Target, a STAS domain-containing protein from Piscirickettsiaceae: MNNFHAIHSGDTLTITLPRSFNMASYEAFNTAYQAGKGTTEYYVLDFAQTHHLDSAALGLLLLLREHLDGQGQRIKLINLSESVERTLHTAQFQTLFDIPELSTQV

Starting antibody Fv: VH: QVQLRESGPGLVKPSQTLSLTCTVSGDSSSITNYNWNWIRQRPGRGLEWIGYILPSGSTRYNPSLRSRIAISLETAKNQLSLRLSSVSAADTAIYYCAREVLVDISDGLFFFFDFWGQGTLVTVSS VL: DIQMTQSPSSLSASVGDRVTITCRASHNIDNSLNWYQQKPGKAPKLLIYAASNLASGVPSRFSGSGSRTDFTLTISSLQPEDFAAYYCQQDLDAPFTFGQGTRLEIK

A model of the two together, with the target as the first chain:
Amino acid sequence: MNNFHAIHSGDTLTITLPRSFNMASYEAFNTAYQAGKGTTEYYVLDFAQTHHLDSAALGLLLLLREHLDGQGQRIKLINLSESVERTLHTAQFQTLFDIPELSTQV
Amino acid sequence: QVQLRESGPGLVKPSQTLSLTCTVSGDSSSITNYNWNWIRQRPGRGLEWIGYILPSGSTRYNPSLRSRIAISLETAKNQLSLRLSSVSAADTAIYYCAREVLVDISDGLFFFFDFWGQGTLVTVSS
Amino acid sequence: DIQMTQSPSSLSASVGDRVTITCRASHNIDNSLNWYQQKPGKAPKLLIYAASNLASGVPSRFSGSGSRTDFTLTISSLQPEDFAAYYCQQDLDAPFTFGQGTRLEIK
């Protein structure tokens, strides 16, 4: 049983994350993105239901990035709450991932 | 120990722009290492969050004041600033700057204001 | 906006009393709640973060409890230096709102 909702569309895998994205999410998250191995160019992580992160969740995001050989531009984070957005920005994740809501446009 | 000091004019006339600076000093005091907030306290009204600025220059403002607020960093001077335009008597308050920290606990990641300046009173009066 | 409502707005108590102050959020904020103490003429000082975690240097007579929408600050044995204003503050979503405050006075 998969706690993560994943949808393939073309070369993109979209994964809907749970309300609490934490270390308990490790197996389900790993399974979800491994399903895209070999065919997925872009990963979209949908935080619409996610209200809170811990440091383990940040580590899980970094593990996905390592799965892609550090190619963070292939991972887009969308629908961030302000709490999640502030957390990710404070951790400097906008330099490691594609996070449109944290893009600094002049 | 880190120290924060707000400074600016104590009296501002209606319709003018209120301009404040917060000077950060002490050990490990680089302004680029932390998130910074402005908070004010109007007479008889309690505390009101104004906005924050991140080391990147990214800002977030209280919607009630958003059109009138500008927060910026002056990294060469280790200062942050607040500008509040078109002031009225309702903007009379003690203004604080505060350092924001992120902590990791078993329940997750959380923010709080660990150091505050002494505050500076700004009176808006003709 | 997430509204924070404190109760009571004013409280009289004697040294040695056990005091409770409540804070209610208009929305579920999980544990994203801080408590600050403010003495007259001074800046606020952090007491409790993430609902129940004691800040460094804060006496153990202070404690916090609650989650989601209902939160409590408790002082187990009131000391003379504890007569102050107390504010809860949510840090989940901007604007990061404070409760209206509770003034704790000498009975």

The site combines a helical stretch of the target, including Glu82, Glu85, Arg86, His89 and Thr90, with a neighboring patch from His52 to Leu58. Residues are numbered sequentially along each chain, not by an antibody scheme. All structures and binding changes here are computed, and none is measured in the lab.

## Heavy-chain D104L

In which direction, if any, does predicted binding move with heavy-chain D104L?

Result: Sharply downward. In the parent sequence, the best design so far, Asp104 of CDR-H3 hydrogen-bonds to target Ser55. The variant cannot be placed reliably on the target, perhaps because leucine's side chain cannot make that bond.

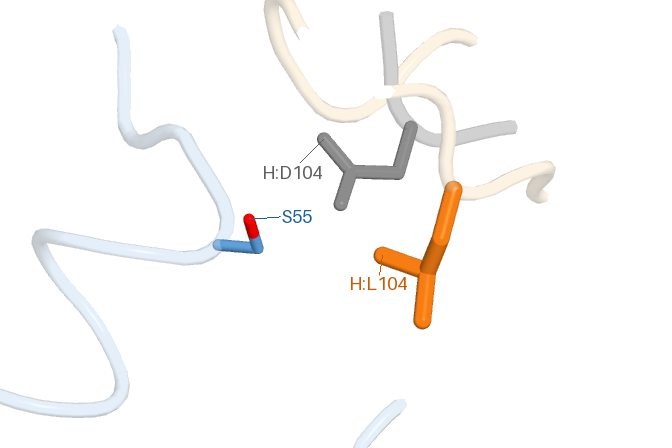
Heavy-chain D104L beside target Ser55, with the old side chain gray, the new one orange and the target blue. Dashes in these pictures mark polar contacts in a single prediction; some don't hold up in repeat predictions, and the text doesn't count them.

## Heavy-chain N35I

Is heavy-chain N35I predicted to improve binding, or is it a liability?

Result: Neither; it is about neutral and is not kept. Asn35 of CDR-H1 hydrogen-bonds to target Thr90, whereas isoleucine rests against target Arg86. Contacts elsewhere shift in both directions, so gains and losses may cancel.

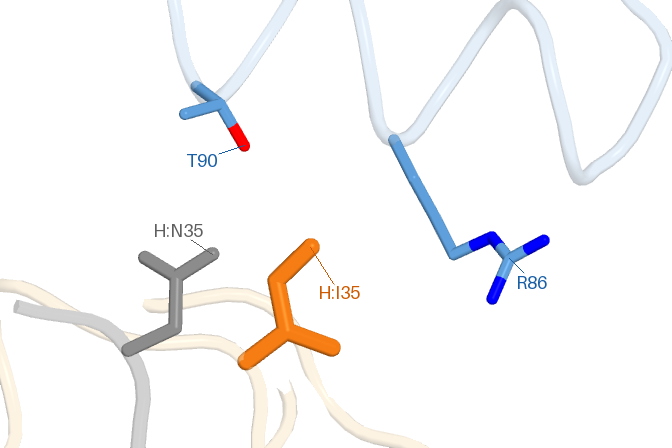
Heavy-chain N35I with target Arg86 and Thr90.

## Heavy-chain L54T, light-chain D30W

Does heavy-chain L54T/light-chain D30W make the modelled binder stickier?

Result: No, far less sticky, with no dependable bound structure. Leu54 of CDR-H2 originally lies against target His89, and Asp30 of CDR-L1 forms a salt bridge with target Arg19. Threonine offers less nonpolar surface and tryptophan removes the charge, so either could be responsible.

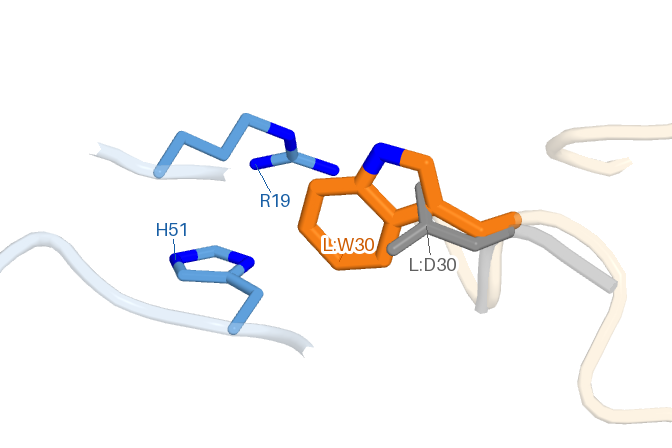
Light-chain D30W, overlaid on the parent's pose, with target Arg19 and His51.

## Heavy-chain F111N

True or false: heavy-chain F111N is predicted to bind less tightly than the parent sequence.

Result: True. Phe111 of CDR-H3 covers target Arg86, Thr87 and Thr90. The variant's placement is uncertain, but a small, polar asparagine probably cannot replace a broad ring lying across the helix.

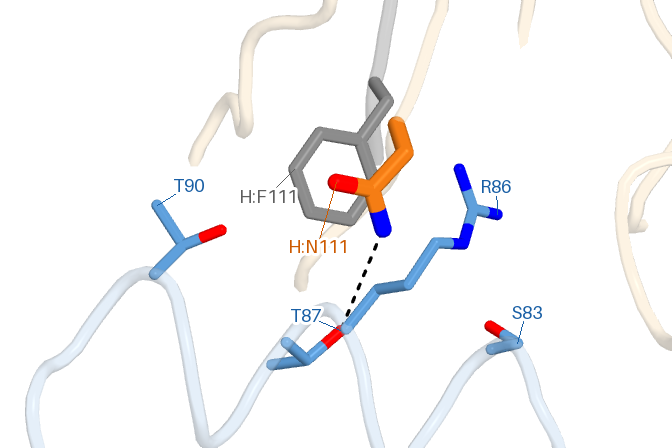
Heavy-chain F111N with target Ser83, Arg86, Thr87 and Thr90.

## Light-chain D91R

Which way, if either, does light-chain D91R shift computed binding?

Result: Steeply downward, and no convincing complex emerges. Asp91 of CDR-L3 makes a backbone hydrogen bond with target Arg86. Arginine retains the backbone but brings a long, positive side chain that plausibly repels the target's own arginine.

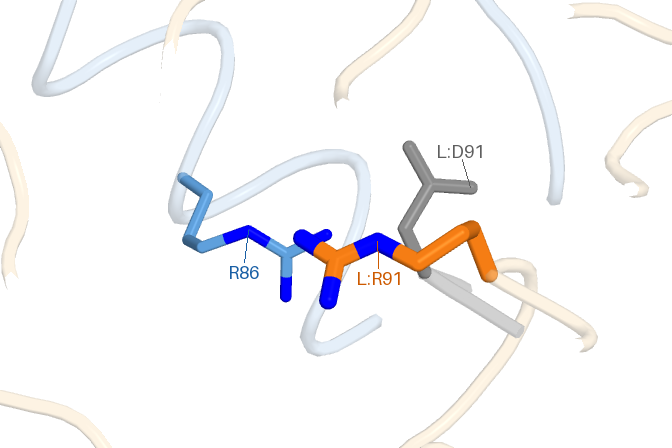
Light-chain D91R beside target Arg86.

## Heavy-chain Y52F

Does heavy-chain Y52F help predicted binding or hinder it?

Result: It hinders it. Tyr52 of CDR-H2 leans on target Arg86, and the variant has no trustworthy pose. Phenylalanine keeps the ring, suggesting that the hydroxyl matters, although the parent's contacts do not show why.

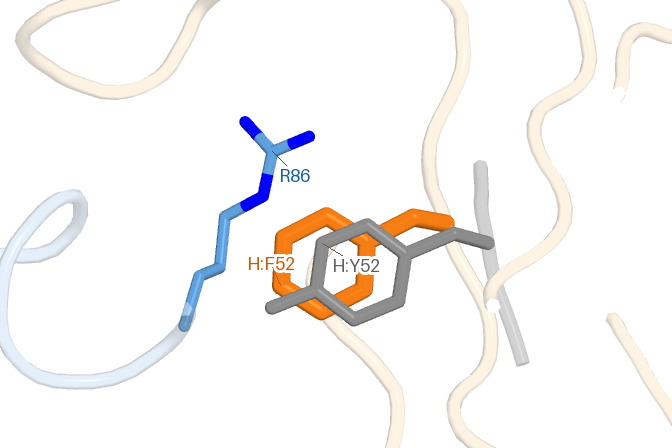
Heavy-chain Y52F beside target Arg86.

## Heavy-chain R60N/F110Y

Is the binder expected to be stickier with heavy-chain R60N/F110Y?

Result: No, less sticky, and its position on the target is unresolved. Arg60 of CDR-H2 forms salt bridges with target Glu82 and Glu85, while Phe110 of CDR-H3 meets target His52. Neutral asparagine cannot maintain those bridges, a plausible cause that this pair does not isolate.

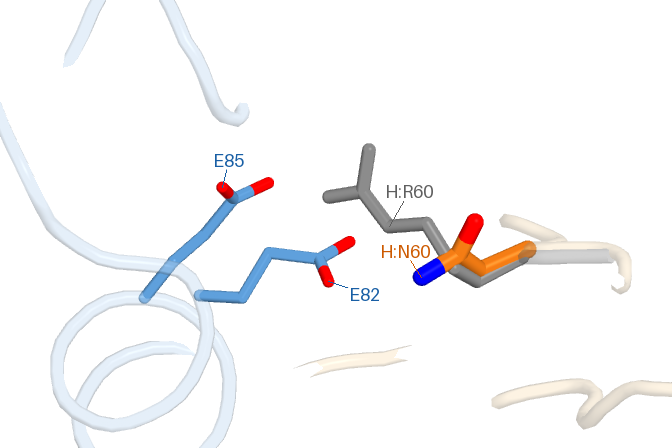
Heavy-chain R60N, overlaid on the parent's pose, with target Glu82 and Glu85.

## Light-chain A94L

True or false: light-chain A94L loosens modelled binding relative to the parent sequence.

Result: True, by a wide margin. Ala94 of CDR-L3 sits against target Glu82. Leucine may be too bulky for that close approach, though there is no reliable structure to confirm crowding.

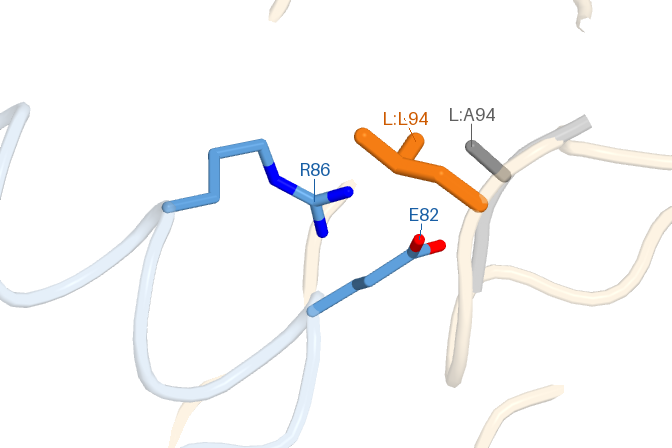
Light-chain A94L with target Glu82 and Arg86.

## Heavy-chain L109V

For heavy-chain L109V, what is the direction of any predicted change in binding?

Result: Strongly downward, leaving no well-defined pose. Leu109 of CDR-H3 makes backbone hydrogen bonds with target His52 and Leu53 and nestles against Asp54, Ser55 and Leu58. Valine is shorter and branches nearer the backbone, so it may both lose reach and disturb those bonds.

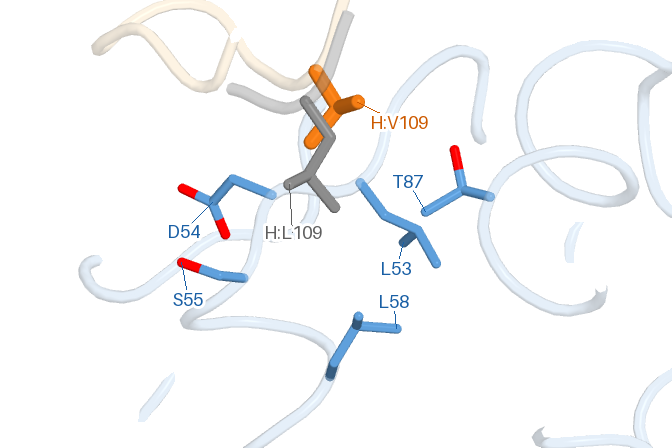
Heavy-chain L109V with target Leu53, Asp54, Ser55, Leu58 and Thr87.

## Heavy-chain P55Q

Is heavy-chain P55Q an asset or a liability for computed binding?

Result: An asset, and the variant becomes the parent sequence. Pro55 of CDR-H2 has no consistent target contact, and glutamine only grazes target Thr90 and Gln92. Neighboring heavy-chain Leu54 now reaches target Arg86, so the benefit may be indirect: removing a rigid proline could let the loop settle closer.

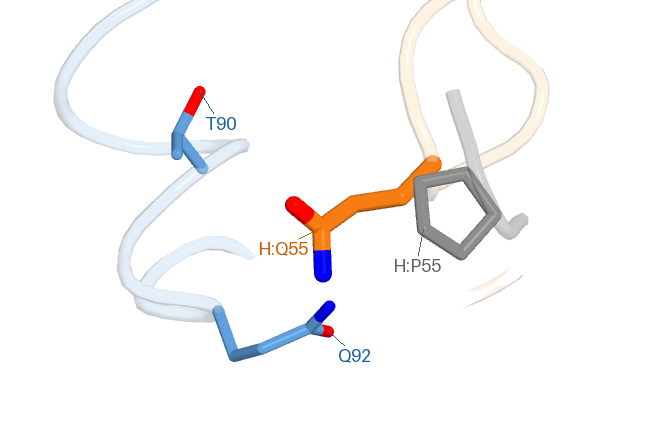
Heavy-chain P55Q with target Thr90 and Gln92.

## Heavy-chain L102H/F110W

Does heavy-chain L102H/F110W make the binder stickier in the prediction?

Result: No, much less sticky. Both CDR-H3 positions keep their partners, 102 against target Thr90 and 110 against target His52. However, heavy-chain Leu109 loses its packing with target Asp54 and Leu58. One or both new rings may distort the loop.

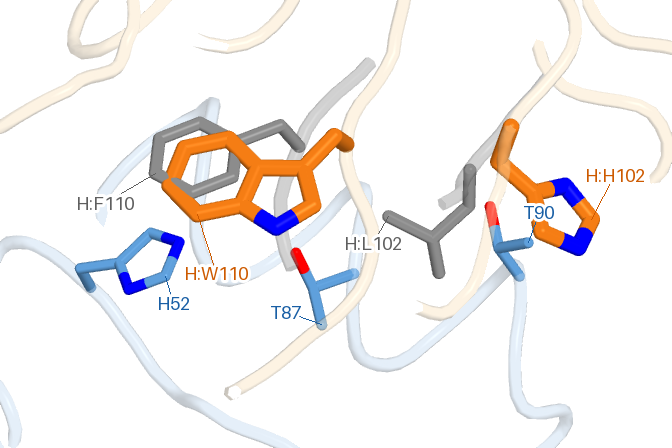
Heavy-chain L102H/F110W with target His52, Thr87 and Thr90.

## Light-chain D91E/L92A

True or false: light-chain D91E/L92A is expected to bind less tightly than the parent sequence.

Result: False; predicted binding tightens, and both substitutions are kept. In CDR-L3, Glu91 retains the backbone hydrogen bond and salt bridge that Asp91 by now makes with target Arg86. Leu92 rests on target His51, whereas alanine just brushes Glu82, Ser83 and Arg86.

Target Glu82 gains hydrogen bonds with heavy-chain Tyr52 and the backbone of light-chain Ala94, while light-chain Asp30 loses its bridge to target Arg19. This suggests a shift toward the helix, though neither substitution can be credited alone.

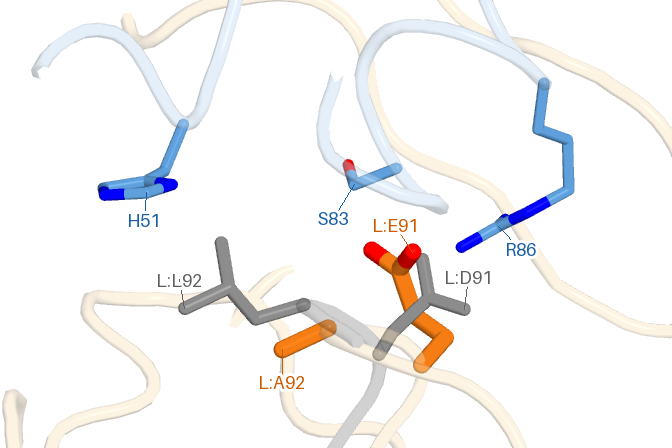
Light-chain D91E/L92A with target His51, Ser83 and Arg86.

## Heavy-chain L102I, light-chain E91H

Which way, if any, does modelled binding go with heavy-chain L102I/light-chain E91H?

Result: It stays about level, and the parent sequence stands. Isoleucine contacts target Thr90 as leucine does. Histidine gives up glutamate's bonds to target Arg86, retaining only a faint touch, and heavy-chain Glu100 also loses its bridge to that arginine. New contacts, including a backbone hydrogen bond from light-chain Ala92 to Arg86, may compensate.

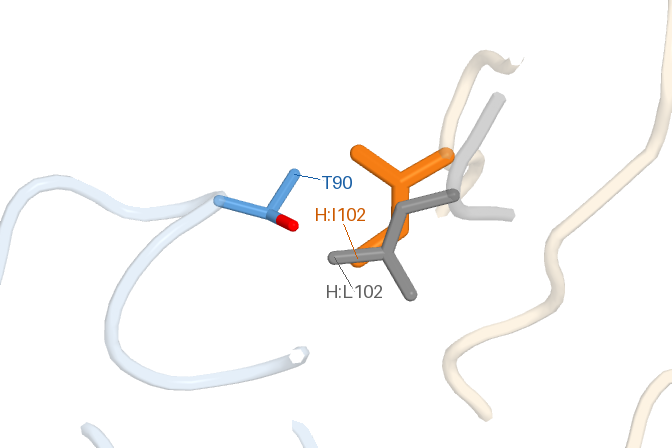
Heavy-chain L102I beside target Thr90.

## Heavy-chain F110Y, light-chain F96I

Does heavy-chain F110Y/light-chain F96I improve predicted binding, or is it a liability?

Result: It improves it, and both substitutions enter the parent sequence. Tyr110 keeps phenylalanine's contact with target His52. In CDR-L3, Phe96 presses on target Glu82 and Arg86, whereas isoleucine merely skims Arg86. Heavy-chain Ser56 newly meets target Gln94, but the contacts do not clearly explain the gain. The tolerance of F110Y here hints that heavy-chain R60N drives the loss in their earlier pairing.

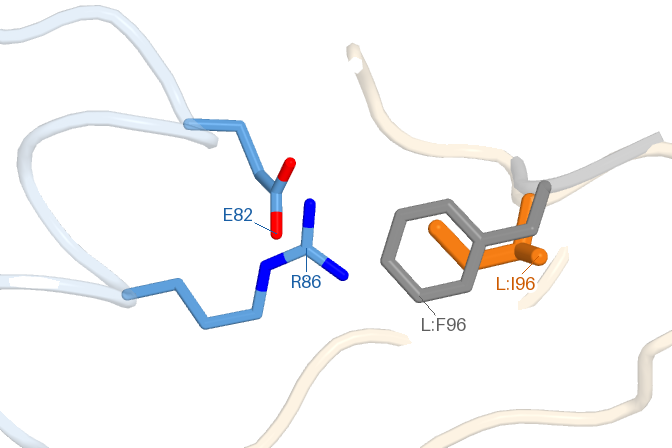
Light-chain F96I with target Glu82 and Arg86.

## Heavy-chain L54K

Is heavy-chain L54K predicted to make the binder stickier?

Result: No, far less sticky, with no credible placement. Leu54 lies against target Arg86 and His89, where lysine would put a positive charge beside another. The earlier threonine-containing variant also fares badly, consistent with a preference for nonpolar packing here.

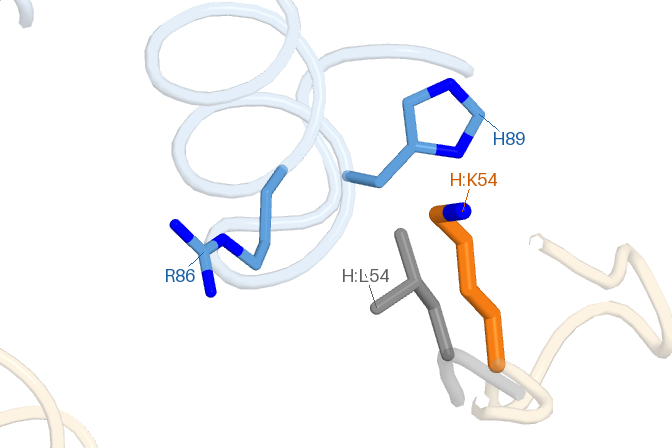
Heavy-chain L54K, overlaid on the parent's pose, with target Arg86 and His89.

## Light-chain N28T/A92L

True or false: computed binding is weaker for light-chain N28T/A92L than for the parent sequence.

Result: True, so neither substitution is kept. In CDR-L1, threonine loses Asn28's glancing contact with target Arg19. Leu92, like alanine, only brushes target Glu82, Ser83 and Arg86. These small differences leave the decline unexplained.

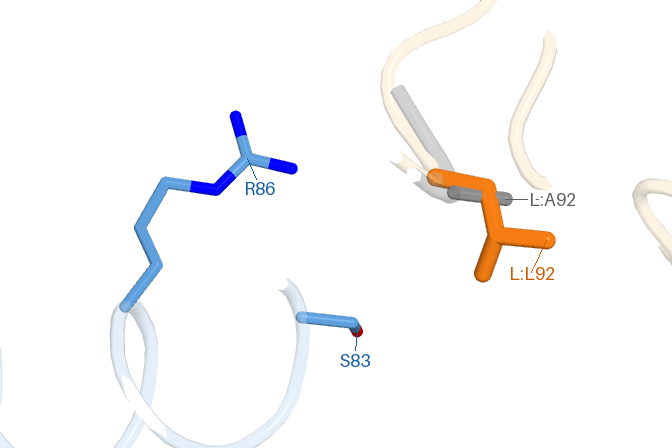
Light-chain A92L with target Ser83 and Arg86.

## What the predictions favor

The best design carries heavy-chain P55Q/F110Y and light-chain D91E/L92A/F96I. It has a confidently modelled interface and is predicted to bind far better than the start.

Final sequence: VH: QVQLRESGPGLVKPSQTLSLTCTVSGDSSSITNYNWNWIRQRPGRGLEWIGYILQSGSTRYNPSLRSRIAISLETAKNQLSLRLSSVSAADTAIYYCAREVLVDISDGLYFFFDFWGQGTLVTVSS VL: DIQMTQSPSSLSASVGDRVTITCRASHNIDNSLNWYQQKPGKAPKLLIYAASNLASGVPSRFSGSGSRTDFTLTISSLQPEDFAAYYCQQEADAPITFGQGTRLEIK

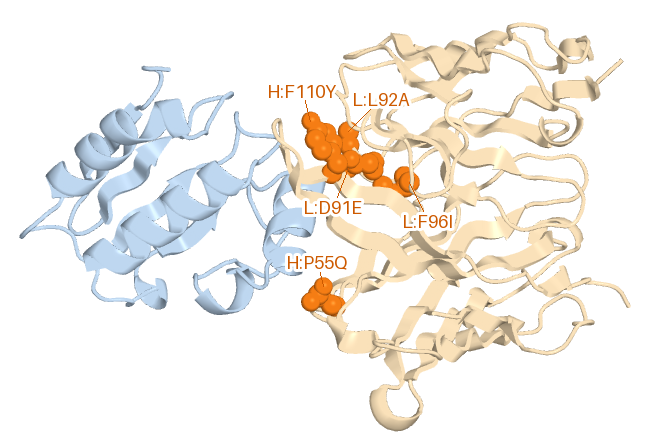
The final complex, with the target pale blue, the binder pale orange and side chains that differ from the start as orange spheres.

The predictions favor surrounding target Arg86 with aromatic and nonpolar side chains, namely heavy-chain Tyr52, Leu54 and Phe111, supported by the acids heavy-chain Glu100 and light-chain Glu91. The salt bridges from these acids appear replaceable, but arginine at light-chain 91 and lysine at heavy-chain 54 are strongly disfavored. Positive charge seems better placed at heavy-chain Arg60, facing target Glu82 and Glu85.

At the neighboring patch, the predictions favor leucine at heavy-chain 109, with its backbone bonds intact, and phenylalanine or tyrosine at 110. Leucine or isoleucine at heavy-chain 102 suits target Thr90, whereas histidine there combined with tryptophan at 110 is best avoided.

They also favor glutamine over proline at heavy-chain 55, and a small side chain at light-chain 94 and, less certainly, 92. Heavy-chain Tyr52 does better with its hydroxyl, and heavy-chain 104 does better as aspartate than as leucine, even though its bond to target Ser55 is absent from the final interface.